# Fitting an antibody to a cold-shock protein

A tyrosine, the only aromatic residue of the site, sits between a glycine and an aspartate in a loop of our target, a cold-shock protein from a Magnetococcales bacterium. The binder is an antibody Fv with a heavy and a light chain. Nothing here is measured: structures and outcomes alike are computed predictions.

Target sequence: MTKGIVKWFCANKGYGFIEPIDPEGSADIFIHLTAVERSGYDQLEKGQEVLFTLEDDPRKGRKSIVSVEVV

Starting design: VH: EVQLVESGGGLVQPDGSLRLSCAVSGYSFDYNNRMNWIRQAPGKGLEWVASVARTGLTFYNPSVKGRITISRDDSKNTFYLQMNSLRAEDTAVYYCARGLQPSRPRDFAVWGQGTLVTVSS VL: DIQLTQSPSSLSASVGDRVTITCRASQSVTRGSNKFLNWYQQKPGKAPKLLIYAASTLQSGVPSRFSGSGSGTDFTLTISSLQPEDFATYYCQQGYSNLSTFGQGTKVEIK

Here is the predicted structure of the unmutated complex.
């Protein structure tokens, strides 16, 4: 579980980005609306503190968020 | 004002099938709230059955064990509950319901009037 | 699954009485400061009506004689002065999990 802040999220676009808190200065991480819905939310809002879980996405060559919890 | 109207209930024999509809009218459709089906057997409490989210992601009560399929058709502003292999214990009034706040999609603020499903030989 | 147990299952009361109904969850339905416990009123032949969400927030149009409190696993609905229109069945419900559940209900009847 990693801690981050919602940088922005747009339900109409179906995605957003989380800014990780630890380690500081880490690149923003993409989050798809499906992962948000699976986690029990219909959207996220800028500035929310979240705990999230990452998995590698070999098709994209980058990590994806698979679950979130708003603190 | 958002309004929900269920239809498609009726009398059906055991092991039969029925498709319920939930028509949505009124207020804006740019809300991302999921749609939910809740049922109530005669004289009994409320039981959540299924939900479908904006992306089509679905959630089911384990008690319905793949006999029930929820879906949505955004072009018709309508949600469906396909019920198969019906049993006596599926006899209930079926409600569709939804939240009004995206961060709280399971605060069921809006309900339809319900549609009765009776499974009887 | 998160089980909700209401107490009492039924009660008889007079107009003007203070009524208290409790709901106990089998696990916490609180996440941070967010409380995922709601209360509904249902009259015979009618759909349920949301009274209180987030444990203590009154839904628009609900009279102020209704109040809710609690956190974690223990929650309470209070009607400060029962009115004739308040005789109904009351349900708690958790919206914490994608697999939402309801309490078994509490019937409030005229004495």

Numbering is sequential along each chain rather than following an antibody scheme.

## Round 1: Heavy Asn33→Arg

Q: Tell me what heavy Asn33→Arg, in CDR-H1, does to predicted affinity.

A: It raises it, and we carry the replacement forward. Both side chains only graze target Asp42, and some polar contacts elsewhere disappear, so the contacts hardly explain the gain. Positive charge near an acidic residue may help.

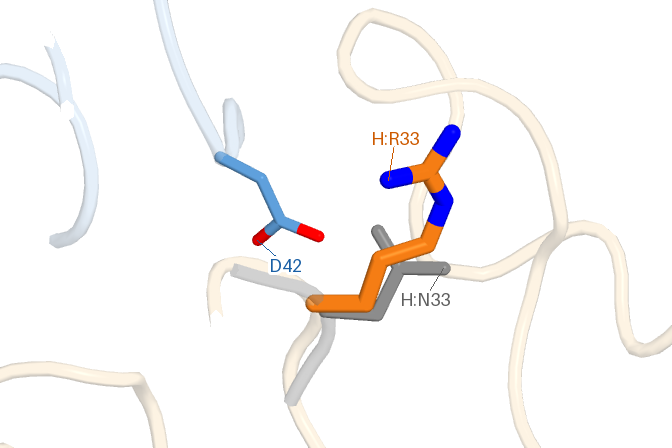
Heavy Asn33→Arg near target Asp42, with the old side chain gray, the new one orange and the target blue. Dashes in these pictures mark polar contacts in a single prediction; the discussion ignores those that don't recur across predictions.

## Round 2: Heavy 33 and light 34

Q: Would heavy Arg33→Gln with light Asn34→Tyr hurt the binder's grip?

A: Yes, binding is predicted to weaken. Glutamine still skims target Asp42 but has no charge. In CDR-L1, tyrosine gives up the asparagine's hydrogen bond to the backbone of target Val70. Either loss could matter.

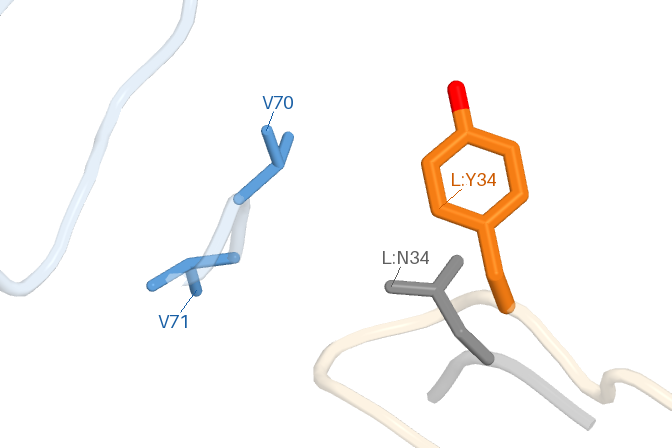
Light Asn34→Tyr beside target Val70 and Val71.

## Round 3: Heavy 33, 53, 54 and 105

Q: May I ask whether combining heavy Arg33→Thr, Ala53→Val, Arg54→Tyr and Pro105→Asp is bad news?

A: Yes, very bad news for predicted binding. Previously, heavy Ala53 and Arg54 meet the target helix, and heavy Pro105 rests on target Gly40, Tyr41 and Asp42. The variant cannot be placed reliably, and no single replacement can be blamed.

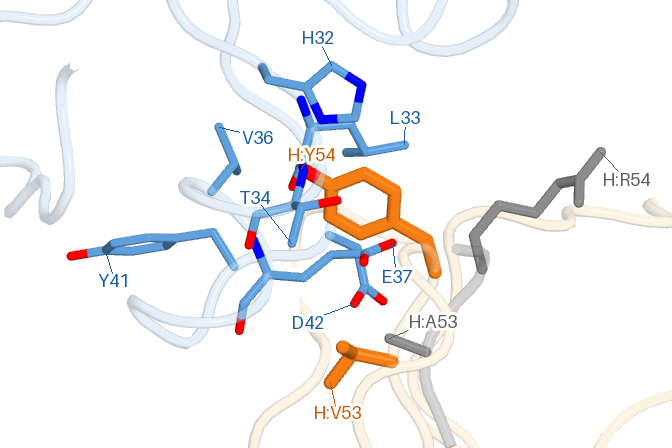
Heavy Arg54→Tyr and Ala53→Val laid onto the earlier design's pose, near target Leu33, Glu37 and Asp42.

## Round 4: Heavy Thr55→Gly

Q: Should we consider heavy Thr55→Gly a downgrade from the best design so far?

A: Yes, a large predicted downgrade. This CDR-H2 threonine lies against target Leu33 and Glu37, hydrogen bonding to the glutamate through both backbone and side chain. Glycine yields no trustworthy pose, plausibly because it removes the hydroxyl and loosens the loop.

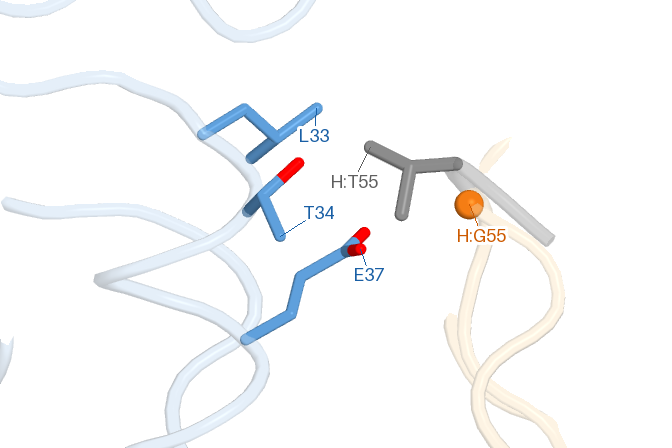
Heavy Thr55→Gly beside target Leu33, Thr34 and Glu37.

## Round 5: Heavy 59 and 105

Q: What happens to binding with heavy Phe59→Thr and Pro105→Val?

A: It is predicted to go down. The CDR-H2 phenylalanine brushes target Glu37 and Arg38, while the CDR-H3 proline covers target Gly40 through Asp42. Neither successor keeps a lasting contact, and heavy Arg34 and light Asn98 also lose hydrogen bonding. The replacements' effects cannot be separated.

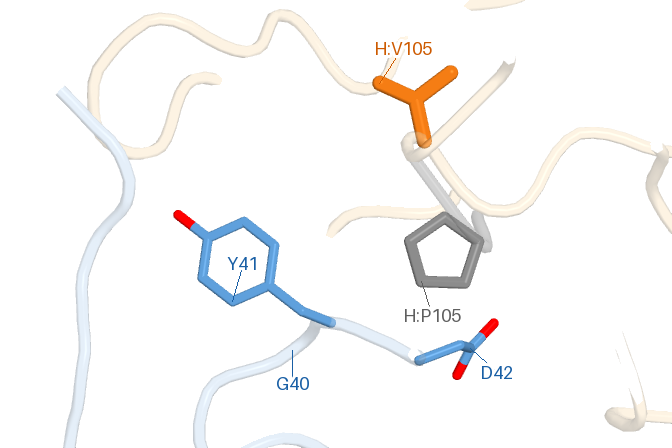
Heavy Pro105→Val beside target Gly40, Tyr41 and Asp42.

## Round 6: Heavy Arg54→Gly

Q: Pick the word for predicted binding after heavy Arg54→Gly: stronger or weaker?

A: Neither; it is about equal, and arginine stays. Glycine loses the packing against target Leu33 but keeps the backbone hydrogen bond to target Glu37. The backbone may be what counts here, though contacts gained elsewhere with target Asn12 and Glu69 could compensate.

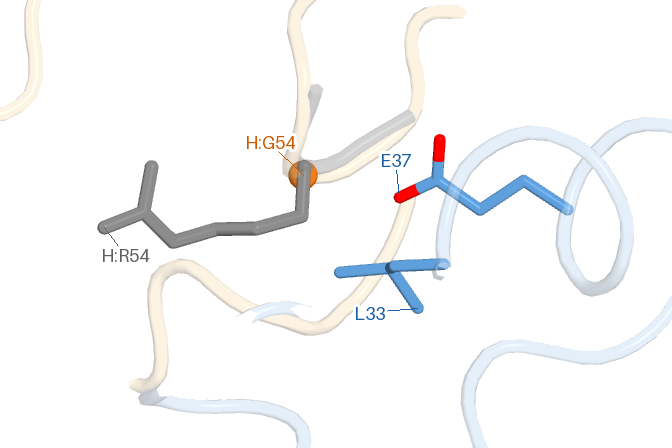
Heavy Arg54→Gly beside target Leu33 and Glu37.

## Round 7: Light Gly32→Leu

Q: Tell me what light Gly32→Leu, in CDR-L1, does to modelled affinity.

A: It raises it, and we keep the leucine. Where glycine has no consistent contact, leucine settles against target Leu51, Glu69 and Val71. Covering this partly hydrophobic patch probably explains the gain. Light Arg31 also recovers its salt bridge to target Glu69, while heavy Arg106 loses its hydrogen bond to target Gly40.

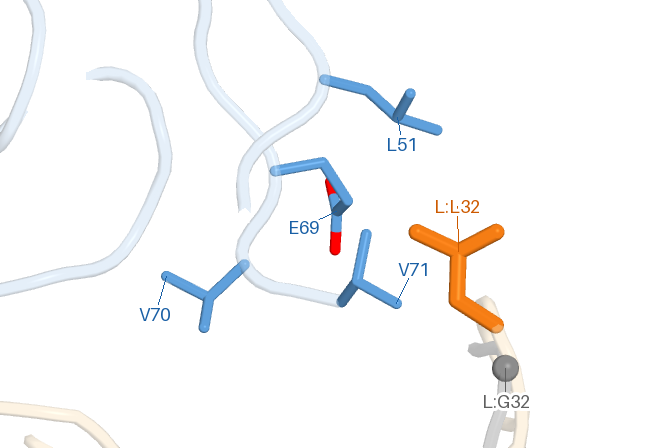
Light Gly32→Leu beside target Leu51, Glu69, Val70 and Val71.

## Round 8: Heavy Arg34→Asn

Q: Would heavy Arg34→Asn loosen the binder's hold?

A: Yes, predicted binding weakens sharply. This CDR-H1 arginine forms a salt bridge and a backbone hydrogen bond with target Asp42, and also bonds to the target backbone at Glu37 and Tyr41. Asparagine only hydrogen bonds to that aspartate, suggesting that both reach and charge matter.

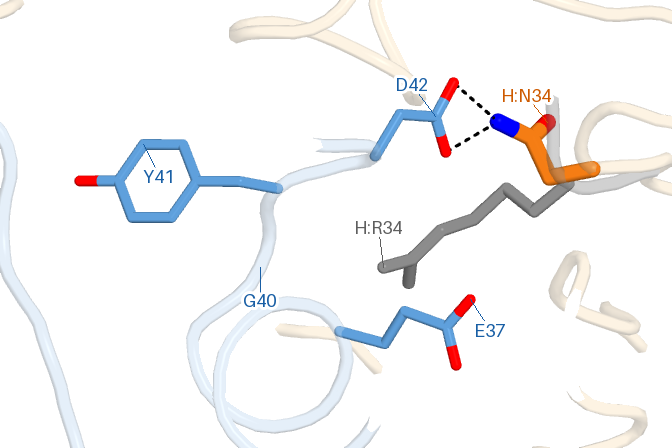
Heavy Arg34→Asn among target Glu37, Gly40, Tyr41 and Asp42.

## Round 9: Heavy Phe59→Met

Q: May I ask whether heavy Phe59→Met is bad news?

A: Yes, predicted binding falls steeply. Methionine actually packs against target Arg38, which the ring only brushes, but heavy Arg33 and Pro105 lose their packing against target Asp42, and heavy Arg34 loses its bond to target Tyr41. Perhaps the ring supports the surrounding loops.

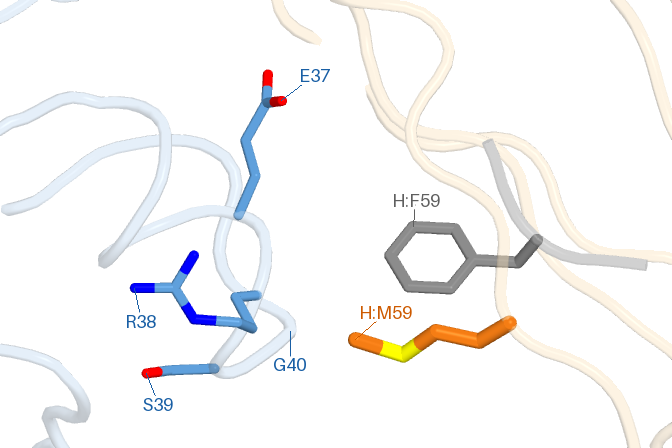
Heavy Phe59→Met near target Glu37 through Gly40.

## Round 10: Heavy 32, 53 and 103, light 31

Q: Is heavy Asn32→Pro, Ala53→Gly and Ser103→Gly, together with light Arg31→His, a downgrade?

A: Yes, a severe predicted downgrade. The original heavy residues touch target Ala11, Glu37 and, faintly, Gly40 and Tyr41, while light Arg31 pairs with target Glu69. The variant has no dependable pose, so lost charge and altered loop flexibility remain guesses.

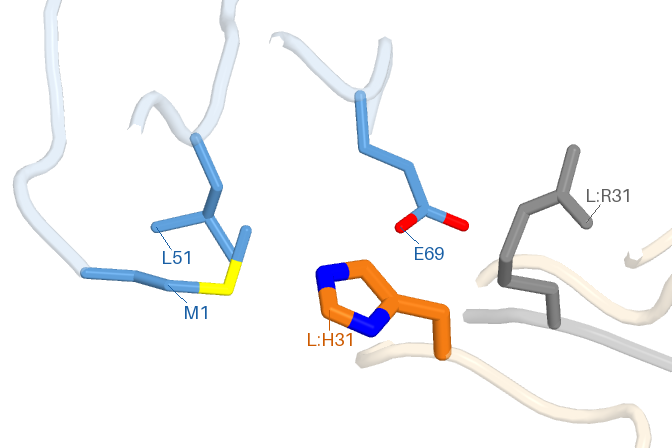
Light Arg31→His near target Met1, Leu51 and Glu69.

## Round 11: Light 31 and 34

Q: What happens to binding with light Arg31→Tyr and Asn34→Val?

A: It is expected to drop a long way. Tyrosine cannot reproduce the salt bridge to target Glu69, nor valine the side-chain hydrogen bond to target Val70. Together they may unseat CDR-L1, but the pose is too uncertain to tell.

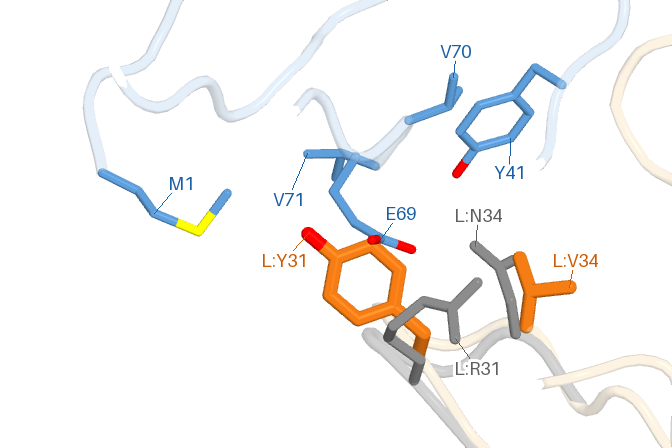
Light Arg31→Tyr and Asn34→Val laid onto the earlier design's pose, near target Tyr41, Glu69 and Val70.

## Round 12: Heavy 55 and 101

Q: Pick the word for heavy Thr55→Ser with Gln101→Ser: stronger or weaker?

A: Stronger, by prediction, and both go forward. Heavy Ser55 leaves target Thr34 but retains the packing against target Leu33 and the hydrogen bonds to target Glu37, so threonine's methyl seems dispensable. In CDR-H3, Ser101 just reaches target Asp42, where glutamine has no regular contact. Neither earns the credit alone.

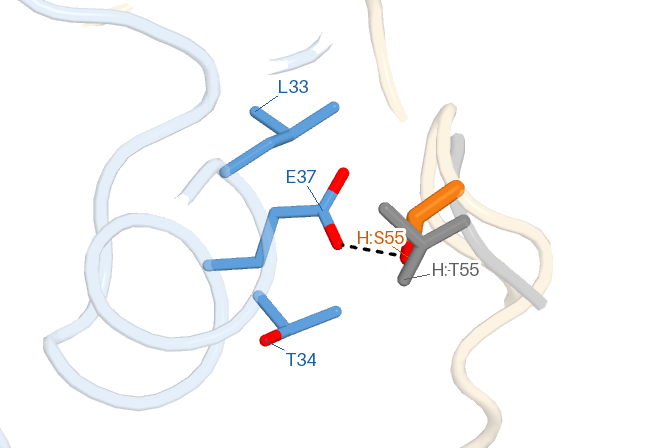
Heavy Thr55→Ser beside target Leu33, Thr34 and Glu37.

## Round 13: Heavy 35, 53, 103 and 106

Q: Tell me what heavy Met35→Gly, Ala53→Gly, Ser103→Thr and Arg106→Ser together do to computed affinity.

A: They raise it, and all join the best design so far. Heavy position 35 stays off the target, 53 eases away from target Glu37, 103 remains against target Tyr41, and 106 loses its faint contacts. Heavy Arg34 gains packing against target Asp42, and light Arg31 trades its salt bridge for contacts with target Tyr41. The interface may be resettling, but no single cause emerges.

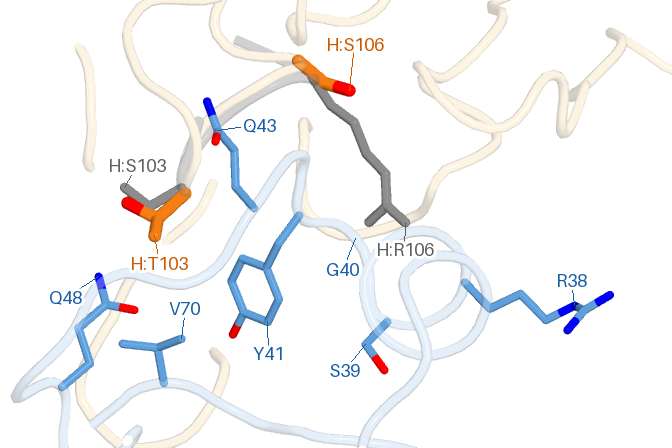
Heavy Ser103→Thr and Arg106→Ser near target Arg38 through Tyr41.

## Round 14: Heavy Phe59→Ile

Q: Would heavy Phe59→Ile hurt the grip?

A: Yes, modelled binding weakens. The glancing contact with target Glu37 and Arg38 disappears, and light Arg31 stops packing against target Tyr41. As with methionine, contacts change elsewhere, which suggests a structural role for the ring.

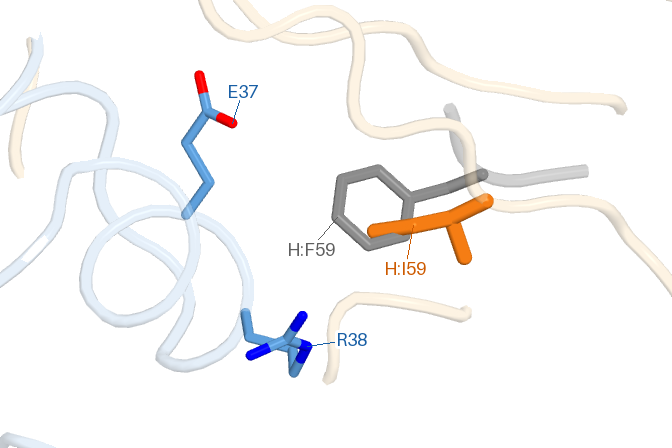
Heavy Phe59→Ile near target Glu37 and Arg38.

## Round 15: Heavy Thr103→Ser

Q: May I ask whether heavy Thr103→Ser is bad news for predicted binding?

A: No, neither good nor bad, and threonine stays. Both residues rest against target Tyr41. Because this reversal isolates the position, the gain in round 13 probably comes from among the other replacements.

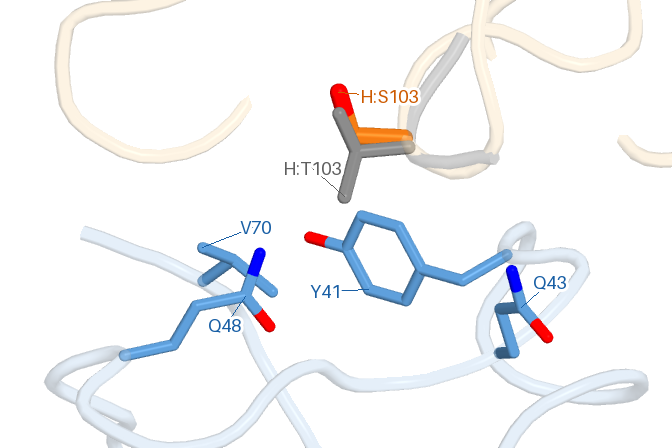
Heavy Thr103→Ser near target Tyr41, Gln43, Gln48 and Val70.

## Round 16: Heavy 55 and 57, light 31 and 98

Q: Should we call heavy Ser55→Ala and Leu57→Ile, with light Arg31→Tyr and Asn98→Ile, a downgrade?

A: Yes, a large one in the prediction. Heavy Ala55 lacks the hydroxyl that bonds to target Glu37, and light Ile98 loses the hydrogen bonds to the target helix. Light Tyr31 bonds to target Glu69 but leaves target Tyr41, and heavy Pro105 loses its packing. Heavy Ile57 touches more of the helix than leucine does, apparently without offsetting these losses.

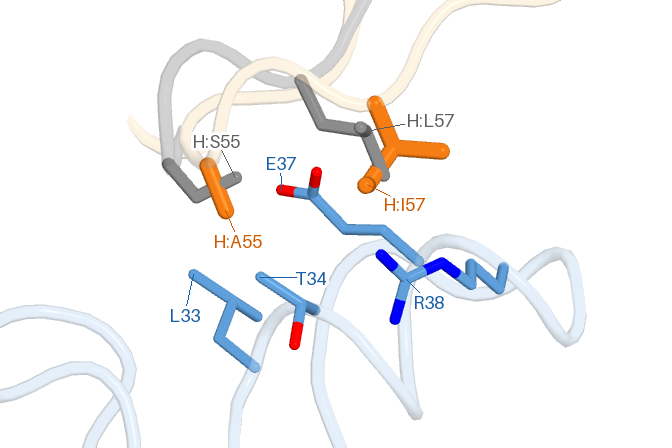
Heavy Ser55→Ala and Leu57→Ile beside target Leu33, Thr34, Glu37 and Arg38.

## Round 17: Heavy Arg54→Ser

Q: What happens to binding with heavy Arg54→Ser?

A: It is expected to stay put, so we retain arginine. Contacts with target Asn12 and Leu33 vanish, while the backbone hydrogen bond to target Glu37 survives. As with glycine, the backbone appears to do the useful work.

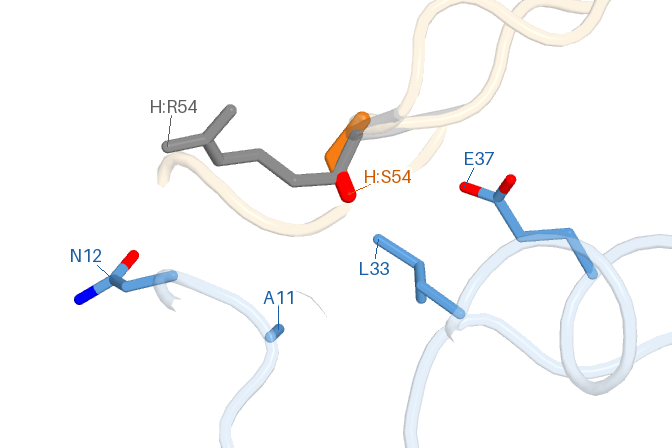
Heavy Arg54→Ser near target Ala11, Asn12, Leu33 and Glu37.

## Round 18: Light Asn98→Ala

Q: Pick the word for predicted binding after light Asn98→Ala: stronger or weaker?

A: Weaker. This CDR-L3 asparagine hydrogen bonds to the backbone of target Glu37 and Arg38, whereas alanine holds no contact. Light Arg31 also lets go of target Tyr41. An amide probably suits the exposed backbone near the end of a helix.

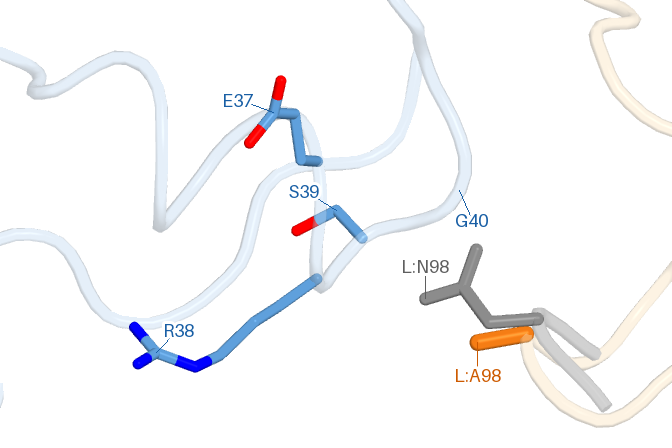
Light Asn98→Ala near target Glu37 through Gly40.

## What this target wants

The best design overall comes from round 13, with far better predicted binding than the start and a confidently modelled interface. It carries heavy Asn33→Arg, Met35→Gly, Ala53→Gly, Thr55→Ser, Gln101→Ser, Ser103→Thr and Arg106→Ser, plus light Gly32→Leu.

Final design: VH: EVQLVESGGGLVQPDGSLRLSCAVSGYSFDYNRRGNWIRQAPGKGLEWVASVGRSGLTFYNPSVKGRITISRDDSKNTFYLQMNSLRAEDTAVYYCARGLSPTRPSDFAVWGQGTLVTVSS VL: DIQLTQSPSSLSASVGDRVTITCRASQSVTRLSNKFLNWYQQKPGKAPKLLIYAASTLQSGVPSRFSGSGSGTDFTLTISSLQPEDFATYYCQQGYSNLSTFGQGTKVEIK

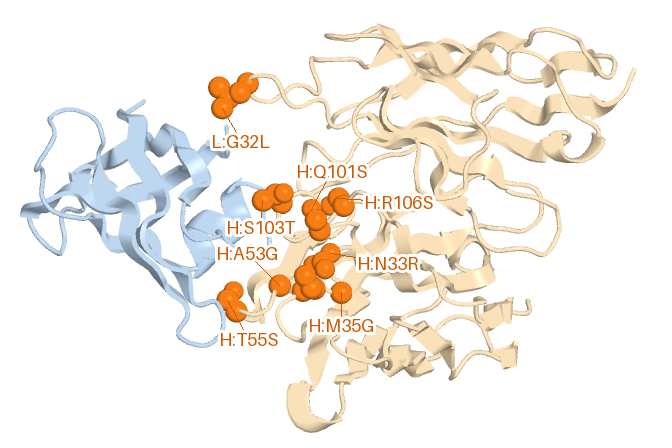
The final complex, with the target pale blue, the binder pale orange and side chains that differ from the start as orange spheres.

The predictions favor positive charge around target Asp42, where heavy Arg33 and Arg34 both end up forming salt bridges, with heavy Pro102 and Pro105 lying along the same target loop. At the target helix they favor a small hydroxyl side chain at heavy 55 for target Glu37, and an amide at light 98 for the backbone. Around target Leu51 and Glu69 through Val71, they favor hydrophobic leucine at light 32, probably supported by light Arg31 and Asn34, which are only replaced in combinations.

Heavy 54 tolerates small residues, and heavy 103 accepts serine or threonine. The predictions argue against a short, neutral residue at heavy 34, glycine at heavy 55, a nonpolar side chain at light 98, and removing the ring of heavy Phe59, however little it touches the target.